# Editing a minibinder for an ArsR family transcriptional regulator from Thiomicrospira

Target sequence: MTNFWHSLPLDQLAAHGKVISDPVRLRLLTLLASQPSLCVCELVSATALGQSLISRHLAYLKRHGWVDAQRQGAWMHYQLITPLPLPIEPWLQAWQTHPDFVADFARLSAPTC

Starting binder: PPINLEPLAIAVIFYVAFYNNEIRRARRRARRAAAGEEEEEEEEEEEEEDEEDEEEMKRLLRKAMRLLDALEQA

In silico complex, binder last:
Amino acid sequence: MTNFWHSLPLDQLAAHGKVISDPVRLRLLTLLASQPSLCVCELVSATALGQSLISRHLAYLKRHGWVDAQRQGAWMHYQLITPLPLPIEPWLQAWQTHPDFVADFARLSAPTC
Amino acid sequence: PPINLEPLAIAVIFYVAFYNNEIRRARRRARRAAAGEEEEEEEEEEEEEDEEDEEEMKRLLRKAMRLLDALEQA
């Protein structure tokens, strides 16, 4: 069995580690794991953070191969790239019911787009 | 029976990454204090990546991966 930490060059492992070292990016990833895709407006509404901050984190995630983006009408939509660069899908699923993430999901159910 | 170390490896990467991030923030506060700047509200602004911070991250990860390899062979 090939361990993922042997399969990635150290530079890539460090870059991906940095991606997941930010609580806002973890919240975005967890939200995106719960849906086929989400637009920027939905992510802003769910996190209750500023749009420019969310857009910068999404750009960061896209640069490092964690999300893809596509225009659908007037809005950009984001989805996770499968498979993720680090195998954290089980954590993203588990966090959807975790107290630190639950408020985001409550706001997602009542979007203001 | 083979032990699946994947969850442990992920936990170690989380720990190292968050630890390194806390060191980076502490160094930034120390440099600002030495420059006589008052502590400003550290809003969720993107902080510029530092080459020293990248090298430290890689160093810590290399040590962690060597330990995981040793555990796997035990």
């Amino acid at each position: 069995m090939t361990n993922f930490w042997h399969s990635l060059p150290l530079d890539q492992l460090a870059a991906h580690g940095k991606v997941i070292s930010d609580p806002v990016r973890l919240r975005l990833l967890t939200l995106l794991a719960s849906q086929p895709s989400l637009c920027v407006c939905e992510l802003v509404s769910a996190t209750a953070l500023g749009q420019s901050l969310i857009s910068r984190h999404l750009a960061y995630l896209k640069r490092h191969g964690w999300v893809d983006a596509q225009r659908q009408g007037a809005w950009m939509h984001y989805q996770l790239i499968t498979p993720l660069p680090l195998p954290i899908e089980p954590w993203l699923q588990a966090w959807q019911t975790h107290p630190d993430f639950v408020a985001d999901f409550a706001r997602l159910s009542a979007p203001t787009c | 029976p083979p032990i699946n170390l994947e969850p442990l490896a992920i936990a170690v990467i989380f720990y190292v990454a968050f630890y390194n991030n806390e060191i980076r923030r502490a160094r930034r506060r120390a440099r600002r204090a030495a420059a006589g700047e008052e502590e400003e509200e550290e809003e969720e602004e993107e902080e510029e990546e530092d080459e020293e911070d990248e090298e430290e991250m890689k160093r810590l990860l290399r040590k962690a991966m060597r330990l995981l390899d040793a555990l796997e062979q035990a």

Every structure and binding outcome here is computed; nothing was measured.

## Candidate 1

The binder's A17, in helix 1, rests against target G17, while its loop residue E44 has no lasting contact. Are A17→E and E44→Q good or bad for binding?

Prediction: Very bad.

No reliable complex emerges. Glutamate probably cannot fit where alanine lies so close to the target's helix, though the edits are not tested separately.

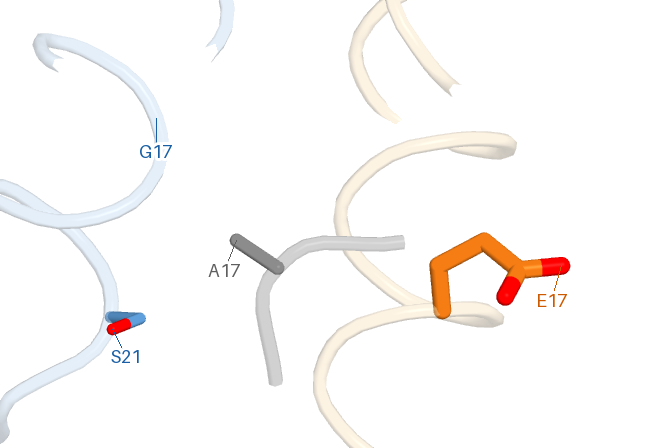
A17→E overlaid on the parent pose near target G17 and S21, with the old side chain gray, the new one orange and target residues blue. Dashes in these pictures mark polar contacts in a single prediction; the discussion ignores those that don't recur across predictions.

## Candidate 2

E6 in helix 1 lies against target F4 and P87, and M57 in helix 2 against target A14. Do E6→D and M57→L make a stronger or weaker binder than the parent sequence, the best design so far?

Prediction: Neither; it binds about equally.

The shorter D6 loses P87, while L57 adds target K18. These changes may offset each other, and neither edit is kept.

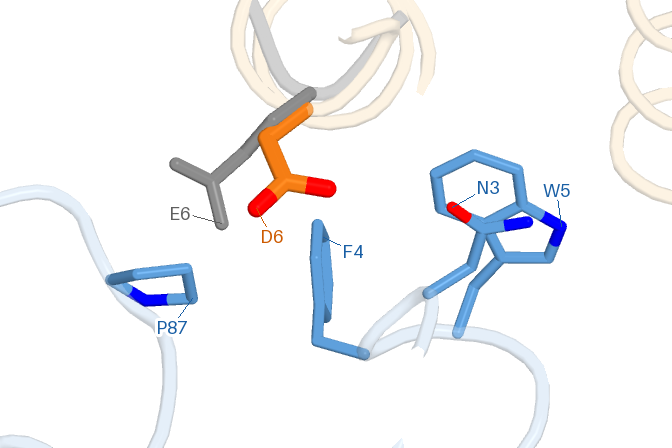
E6→D beside target N3, F4, W5 and P87.

## Candidate 3

I10 in helix 1 contacts target F4, P87, I88 and W91; M65 in helix 2 contacts target W5 and L13. Weaker or stronger: the binder with I10→V and M65→I?

Prediction: Stronger.

V10 lets go of I88 and I65 of L13, while binder L61 gains target L10. Compact, branched side chains may seat the helices better, but the contacts alone do not explain the gain. Both edits enter the parent sequence.

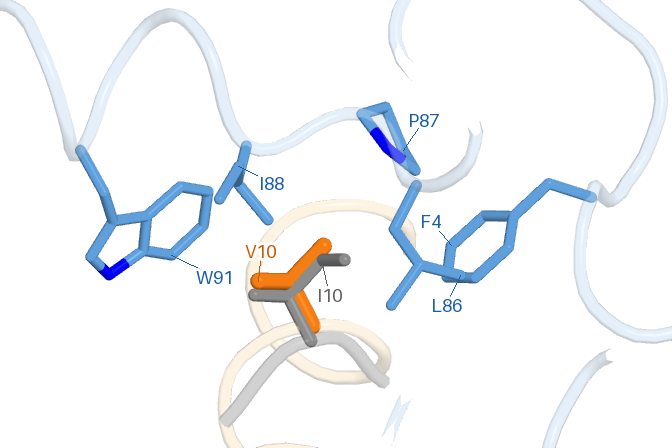
I10→V among target F4, P87, I88 and W91.

## Candidate 4

In helix 1, E6 touches target F4 and P87, and A9 nestles against target F4 and W5. Gain, loss or no change from E6→S and A9→E?

Prediction: A large loss.

The binder has no dependable placement. A larger, charged side chain pressed against aromatic rings is the likely problem, although shortening E6 may contribute.

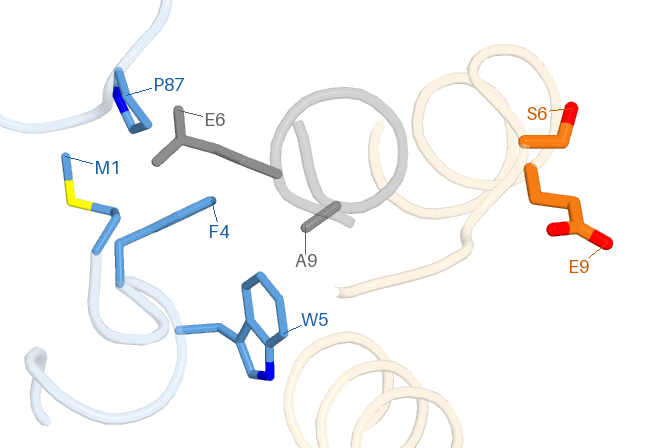
E6→S and A9→E overlaid on the parent pose near target F4, W5 and P87.

## Candidate 5

F14 in helix 1 fills a pocket of target I20, L26, I88, W91 and W95; D69 in helix 2 hydrogen-bonds to target H6. Are F14→L and D69→S good or bad for binding?

Prediction: Neither good nor bad.

L14 retains I20, W91 and W95, so leucine seems hydrophobic and large enough. S69 only grazes H6, but binder E72 takes over the hydrogen bond. The parent sequence stays.

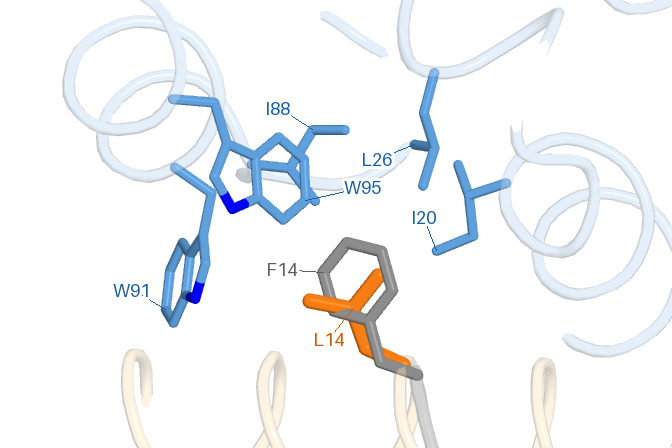
F14→L among target I20, L26, I88, W91 and W95.

## Candidate 6

In helix 1, F18 covers target S21, P23 and L26, while R29 has no regular partner. Which better describes the variant with F18→E and R29→E: stronger or weaker than the parent sequence?

Prediction: Weaker.

E18 merely brushes S21, and E29 stays unengaged. Losing the ring's nonpolar packing is the likely cost.

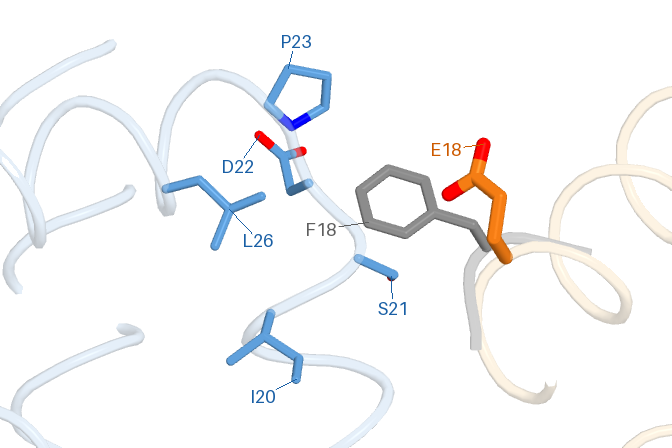
F18→E near target S21, P23 and L26.

## Candidate 7

N21 in helix 1 hydrogen-bonds to the backbone of target S21, loop residue E47 grazes target R56, and L61 in helix 2 contacts target L10, L13 and A14. Weaker or stronger with N21→L, E47→K and L61→F?

Prediction: Much weaker.

No convincing binding arrangement appears. Leucine cannot make the side-chain hydrogen bond, lysine may repel R56, and phenylalanine may crowd its site; any could be responsible.

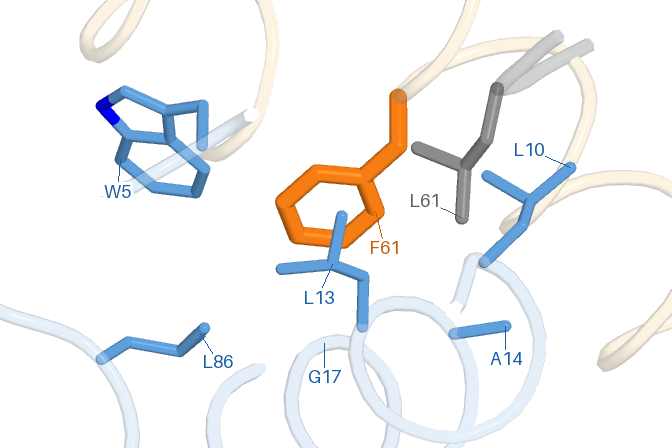
L61→F near target L10, L13 and A14.

## Candidate 8

In helix 1, E6 sits against target F4 and P87, and R24 has no consistent contact. Gain, loss or no change from E6→Q and R24→M?

Prediction: Essentially no change.

Q6 keeps the same partners, suggesting that this position needs no charge, and M24 remains free. The salt bridge to target K18 shifts from binder E49 to D53. Neither edit is kept.

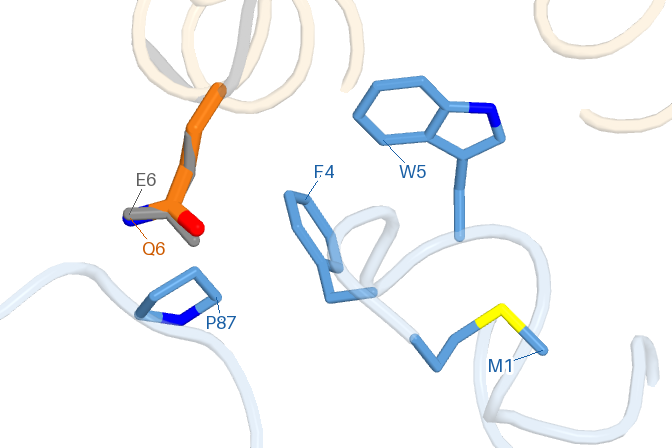
E6→Q beside target F4, W5 and P87.

## Candidate 9

In the loop, E47 grazes target R56 and E49 forms a salt bridge with target K18; E54 in helix 2 is unengaged. Are E47→M, E49→M and E54→M good or bad for binding?

Prediction: Good.

M47 lies against target R56, H57 and Y60, and its backbone hydrogen-bonds to K18. M49 still touches K18, and M54 reaches target A14. The added packing probably outweighs the lost salt bridge. All three edits are carried forward.

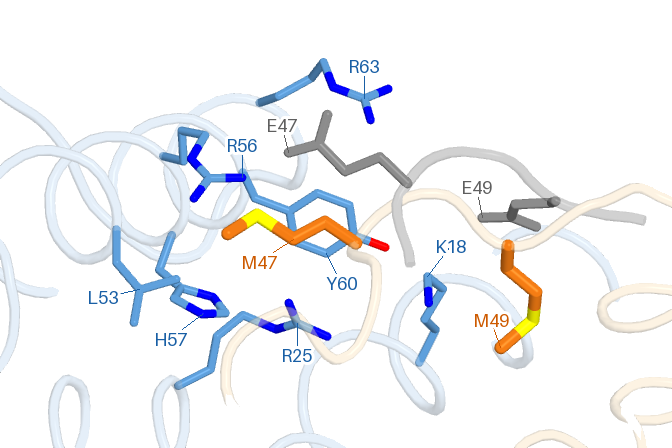
E47→M and E49→M near target K18, R56, H57 and Y60.

## Candidate 10

F18 in helix 1 covers target S21, P23 and L26, and L68 in helix 2 leans on target W5. Do F18→H and L68→W make a stronger or weaker binder than the parent sequence?

Prediction: A weaker one.

W68 keeps W5, but H18 scarcely reaches S21, and binder E6 and A9 lose target F4. A polar ring seems a poor substitute for phenylalanine, though the bulky tryptophan may share the blame.

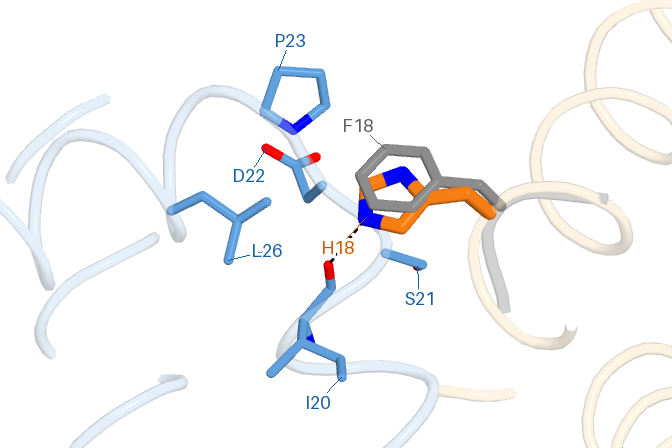
F18→H near target S21, P23 and L26.

## Candidate 11

In helix 1, I13 rests on target F4, and F18 on target S21, P23 and L26. Weaker or stronger: the binder with I13→T and F18→S?

Prediction: Weaker.

Both smaller, polar side chains only skim the target. Every replacement of F18 loses P23 and L26 and fares worse, which points to that packing, although each comes with another edit.

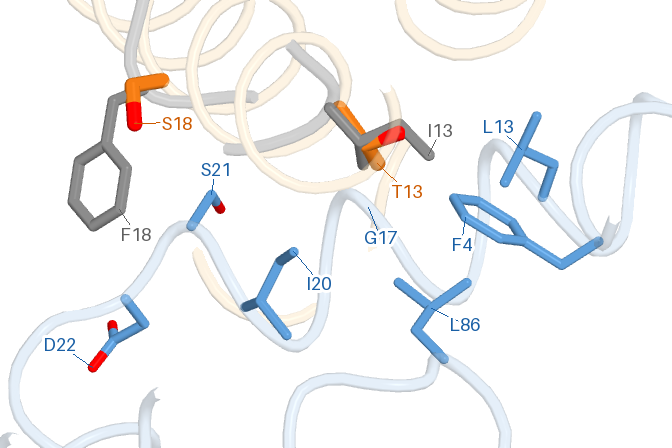
I13→T and F18→S near target F4, L13, I20 and S21.

## Candidate 12

In the loop, E45 has no stable partner, while M47 contacts target R56, H57 and Y60 and bonds to target K18 through its backbone. Gain, loss or no change from E45→I and M47→L?

Prediction: No real change.

L47 retains only R56, but I45 picks up target L53 and H57, perhaps compensating. The parent sequence stands.

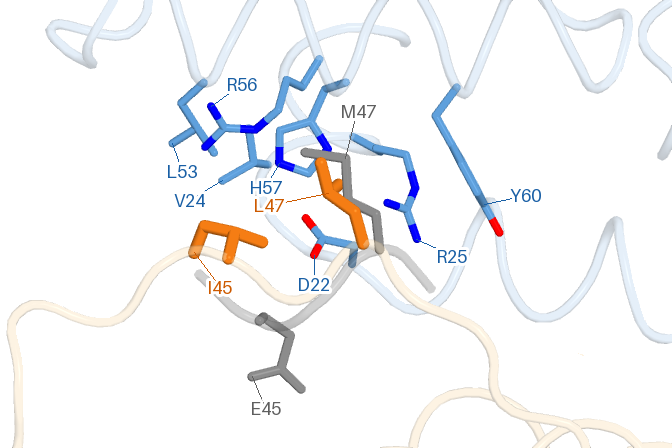
M47→L and E45→I near target L53, R56, H57 and Y60.

## Candidate 13

P1, at the binder's tip, has no lasting contact, and loop residue E46 just brushes target K18. Are P1→S and E46→N good or bad for binding?

Prediction: Good.

N46 hydrogen-bonds to target K18 and D22, and through its backbone to target R25. A neutral amide plausibly suits this mixture of charges better than an acid. S1 stays unengaged, so N46 is the likelier cause. Both edits are kept.

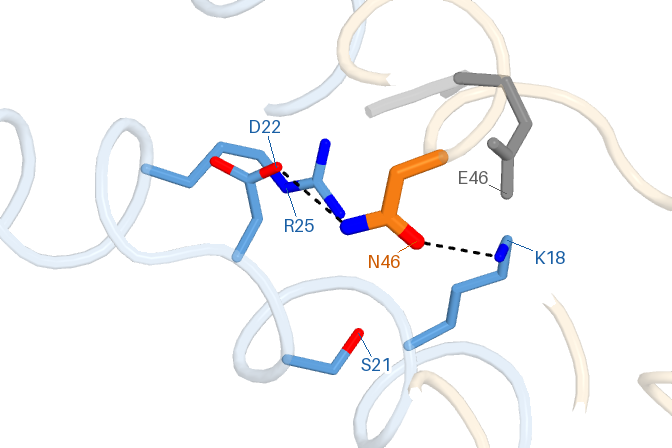
E46→N among target K18, S21, D22 and R25.

## Candidate 14

In helix 2, K58 touches target L10 and forms a salt bridge with target D11, L61 contacts target L10, L13 and A14, and L68 meets target W5. Do K58→E, L61→E and L68→I make a stronger or weaker binder than the parent sequence?

Prediction: A far weaker one.

The complex is no longer modelled reliably. E58 would face the like charge of D11, and E61 would bury an acid in a hydrophobic patch; either could be disruptive.

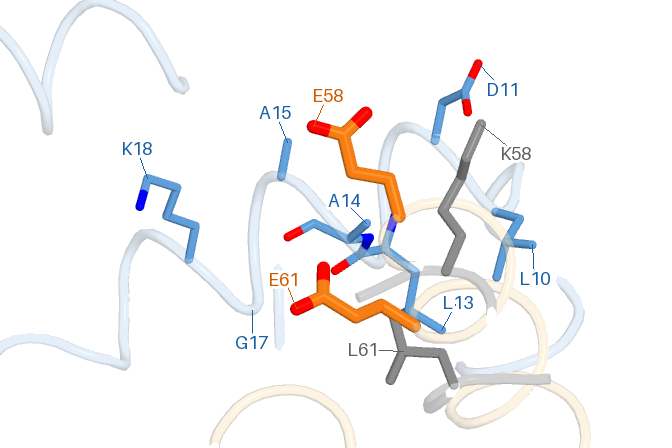
L61→E and K58→E overlaid on the parent pose near target L10, D11, L13 and A14.

## Candidate 15

Loop residue M49 now only grazes target H64, and D53 in helix 2 has no persistent contact. Weaker or stronger with M49→H and D53→E?

Prediction: Stronger.

H49 finds no steady partner, but E53 lies along target K18 and forms a salt bridge with it, probably helped by its extra length. Binder M54 also gains K18, and binder E45 gains target L53. Both edits join the parent sequence.

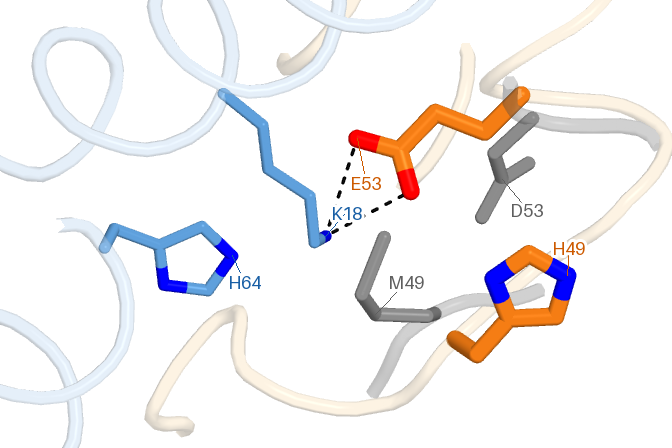
M49→H and D53→E near target K18 and H64.

## Candidate 16

In the loop, E48 lightly touches target K18, and H49 is unengaged. Gain, loss or no change from E48→D and H49→M?

Prediction: A loss.

D48 forms a salt bridge with target R63, and M49 meets target A14 and K18. However, binder N46 loses its hydrogen bonds to target K18 and S21, suggesting that the new contacts pull the loop from a better position.

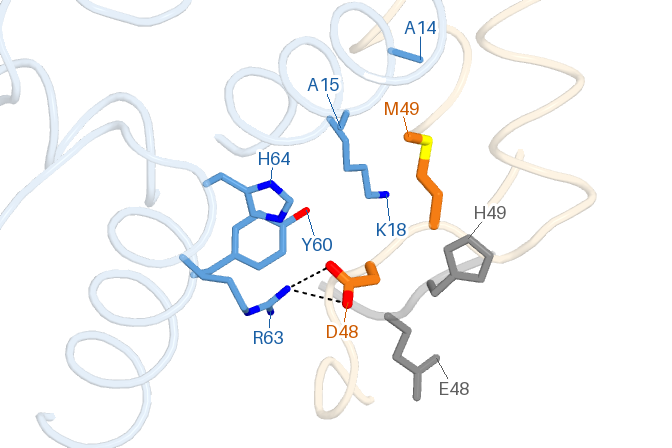
H49→M and E48→D near target A14, K18 and R63.

## Candidate 17

P7 in helix 1 grazes target W91, and E72 in helix 2 hydrogen-bonds to target N3. Are P7→N and E72→A good or bad for binding?

Prediction: Neither good nor bad.

N7 settles against W91, while A72 gives up the hydrogen bond. The effects may be small or may cancel, and neither edit is kept.

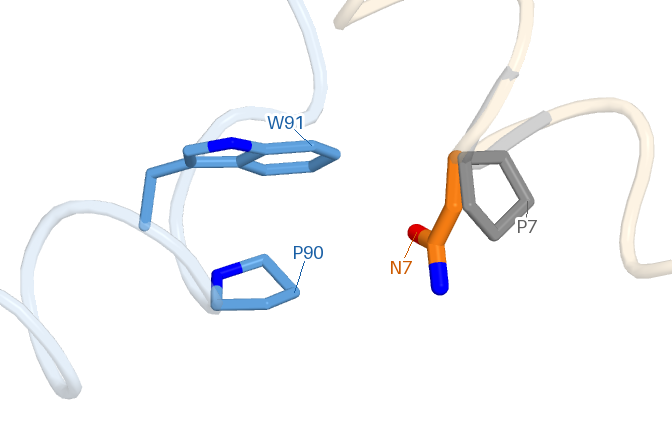
P7→N beside target P90 and W91.

## Candidate 18

F14 in helix 1 occupies the pocket of target I20, L26, I88, W91 and W95, and L68 in helix 2 touches target W5. Do F14→D and L68→S make a stronger or weaker binder than the parent sequence?

Prediction: A much weaker one.

No trustworthy pose is found. A pocket that accepts leucine probably rejects a short, charged side chain, and serine would also offer W5 little packing.

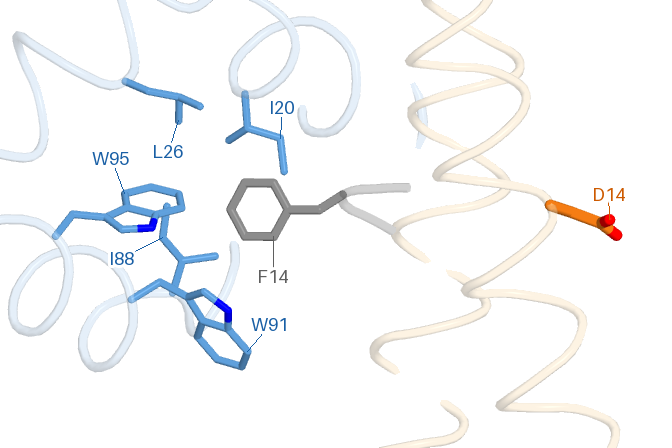
F14→D overlaid on the parent pose among target I20, L26, I88, W91 and W95.

## What this target wants

The best design is candidate 15, which carries P1→S, I10→V, E46→N, E47→M, M49→H, D53→E, E54→M and M65→I. It is predicted to bind far better than the start, with a confidently modelled interface.

Final binder: SPINLEPLAVAVIFYVAFYNNEIRRARRRARRAAAGEEEEEEEEENMEHDEEEMEEMKRLLRKAIRLLDALEQA

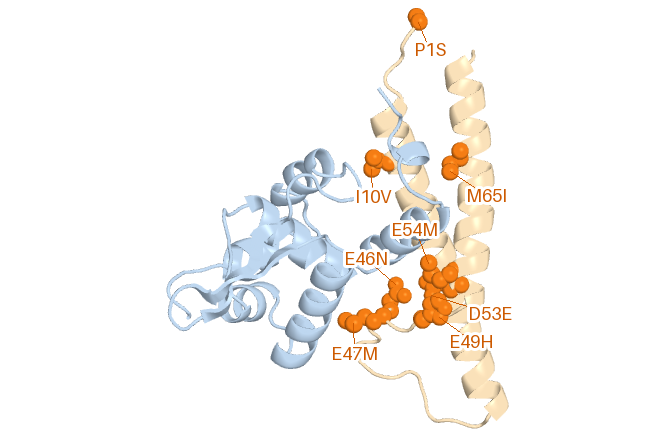
The whole final complex, with the target pale blue, the binder pale orange and side chains that differ from the start as orange spheres.

On the binder's helix 1, the predictions favor small residues at 9 and 17, a compact hydrophobic residue at 10, phenylalanine or leucine in the pocket at 14, and phenylalanine at 18. On helix 2, they favor keeping aliphatic side chains at 61, 65 and 68, against the target's L10, L13, A14 and W5, and lysine at 58, opposite target D11.

Around target K18, they favor the binder's N46 for hydrogen bonds, E53 for a salt bridge and M54 for packing, with M47 reaching target R56, H57 and Y60. Since edits come in groups, these individual roles remain inferences.

The predictions argue against acids at binder positions 9, 14, 17, 58 and 61, polar replacements for F18, and loop edits that add contacts at the expense of N46's hydrogen bonds.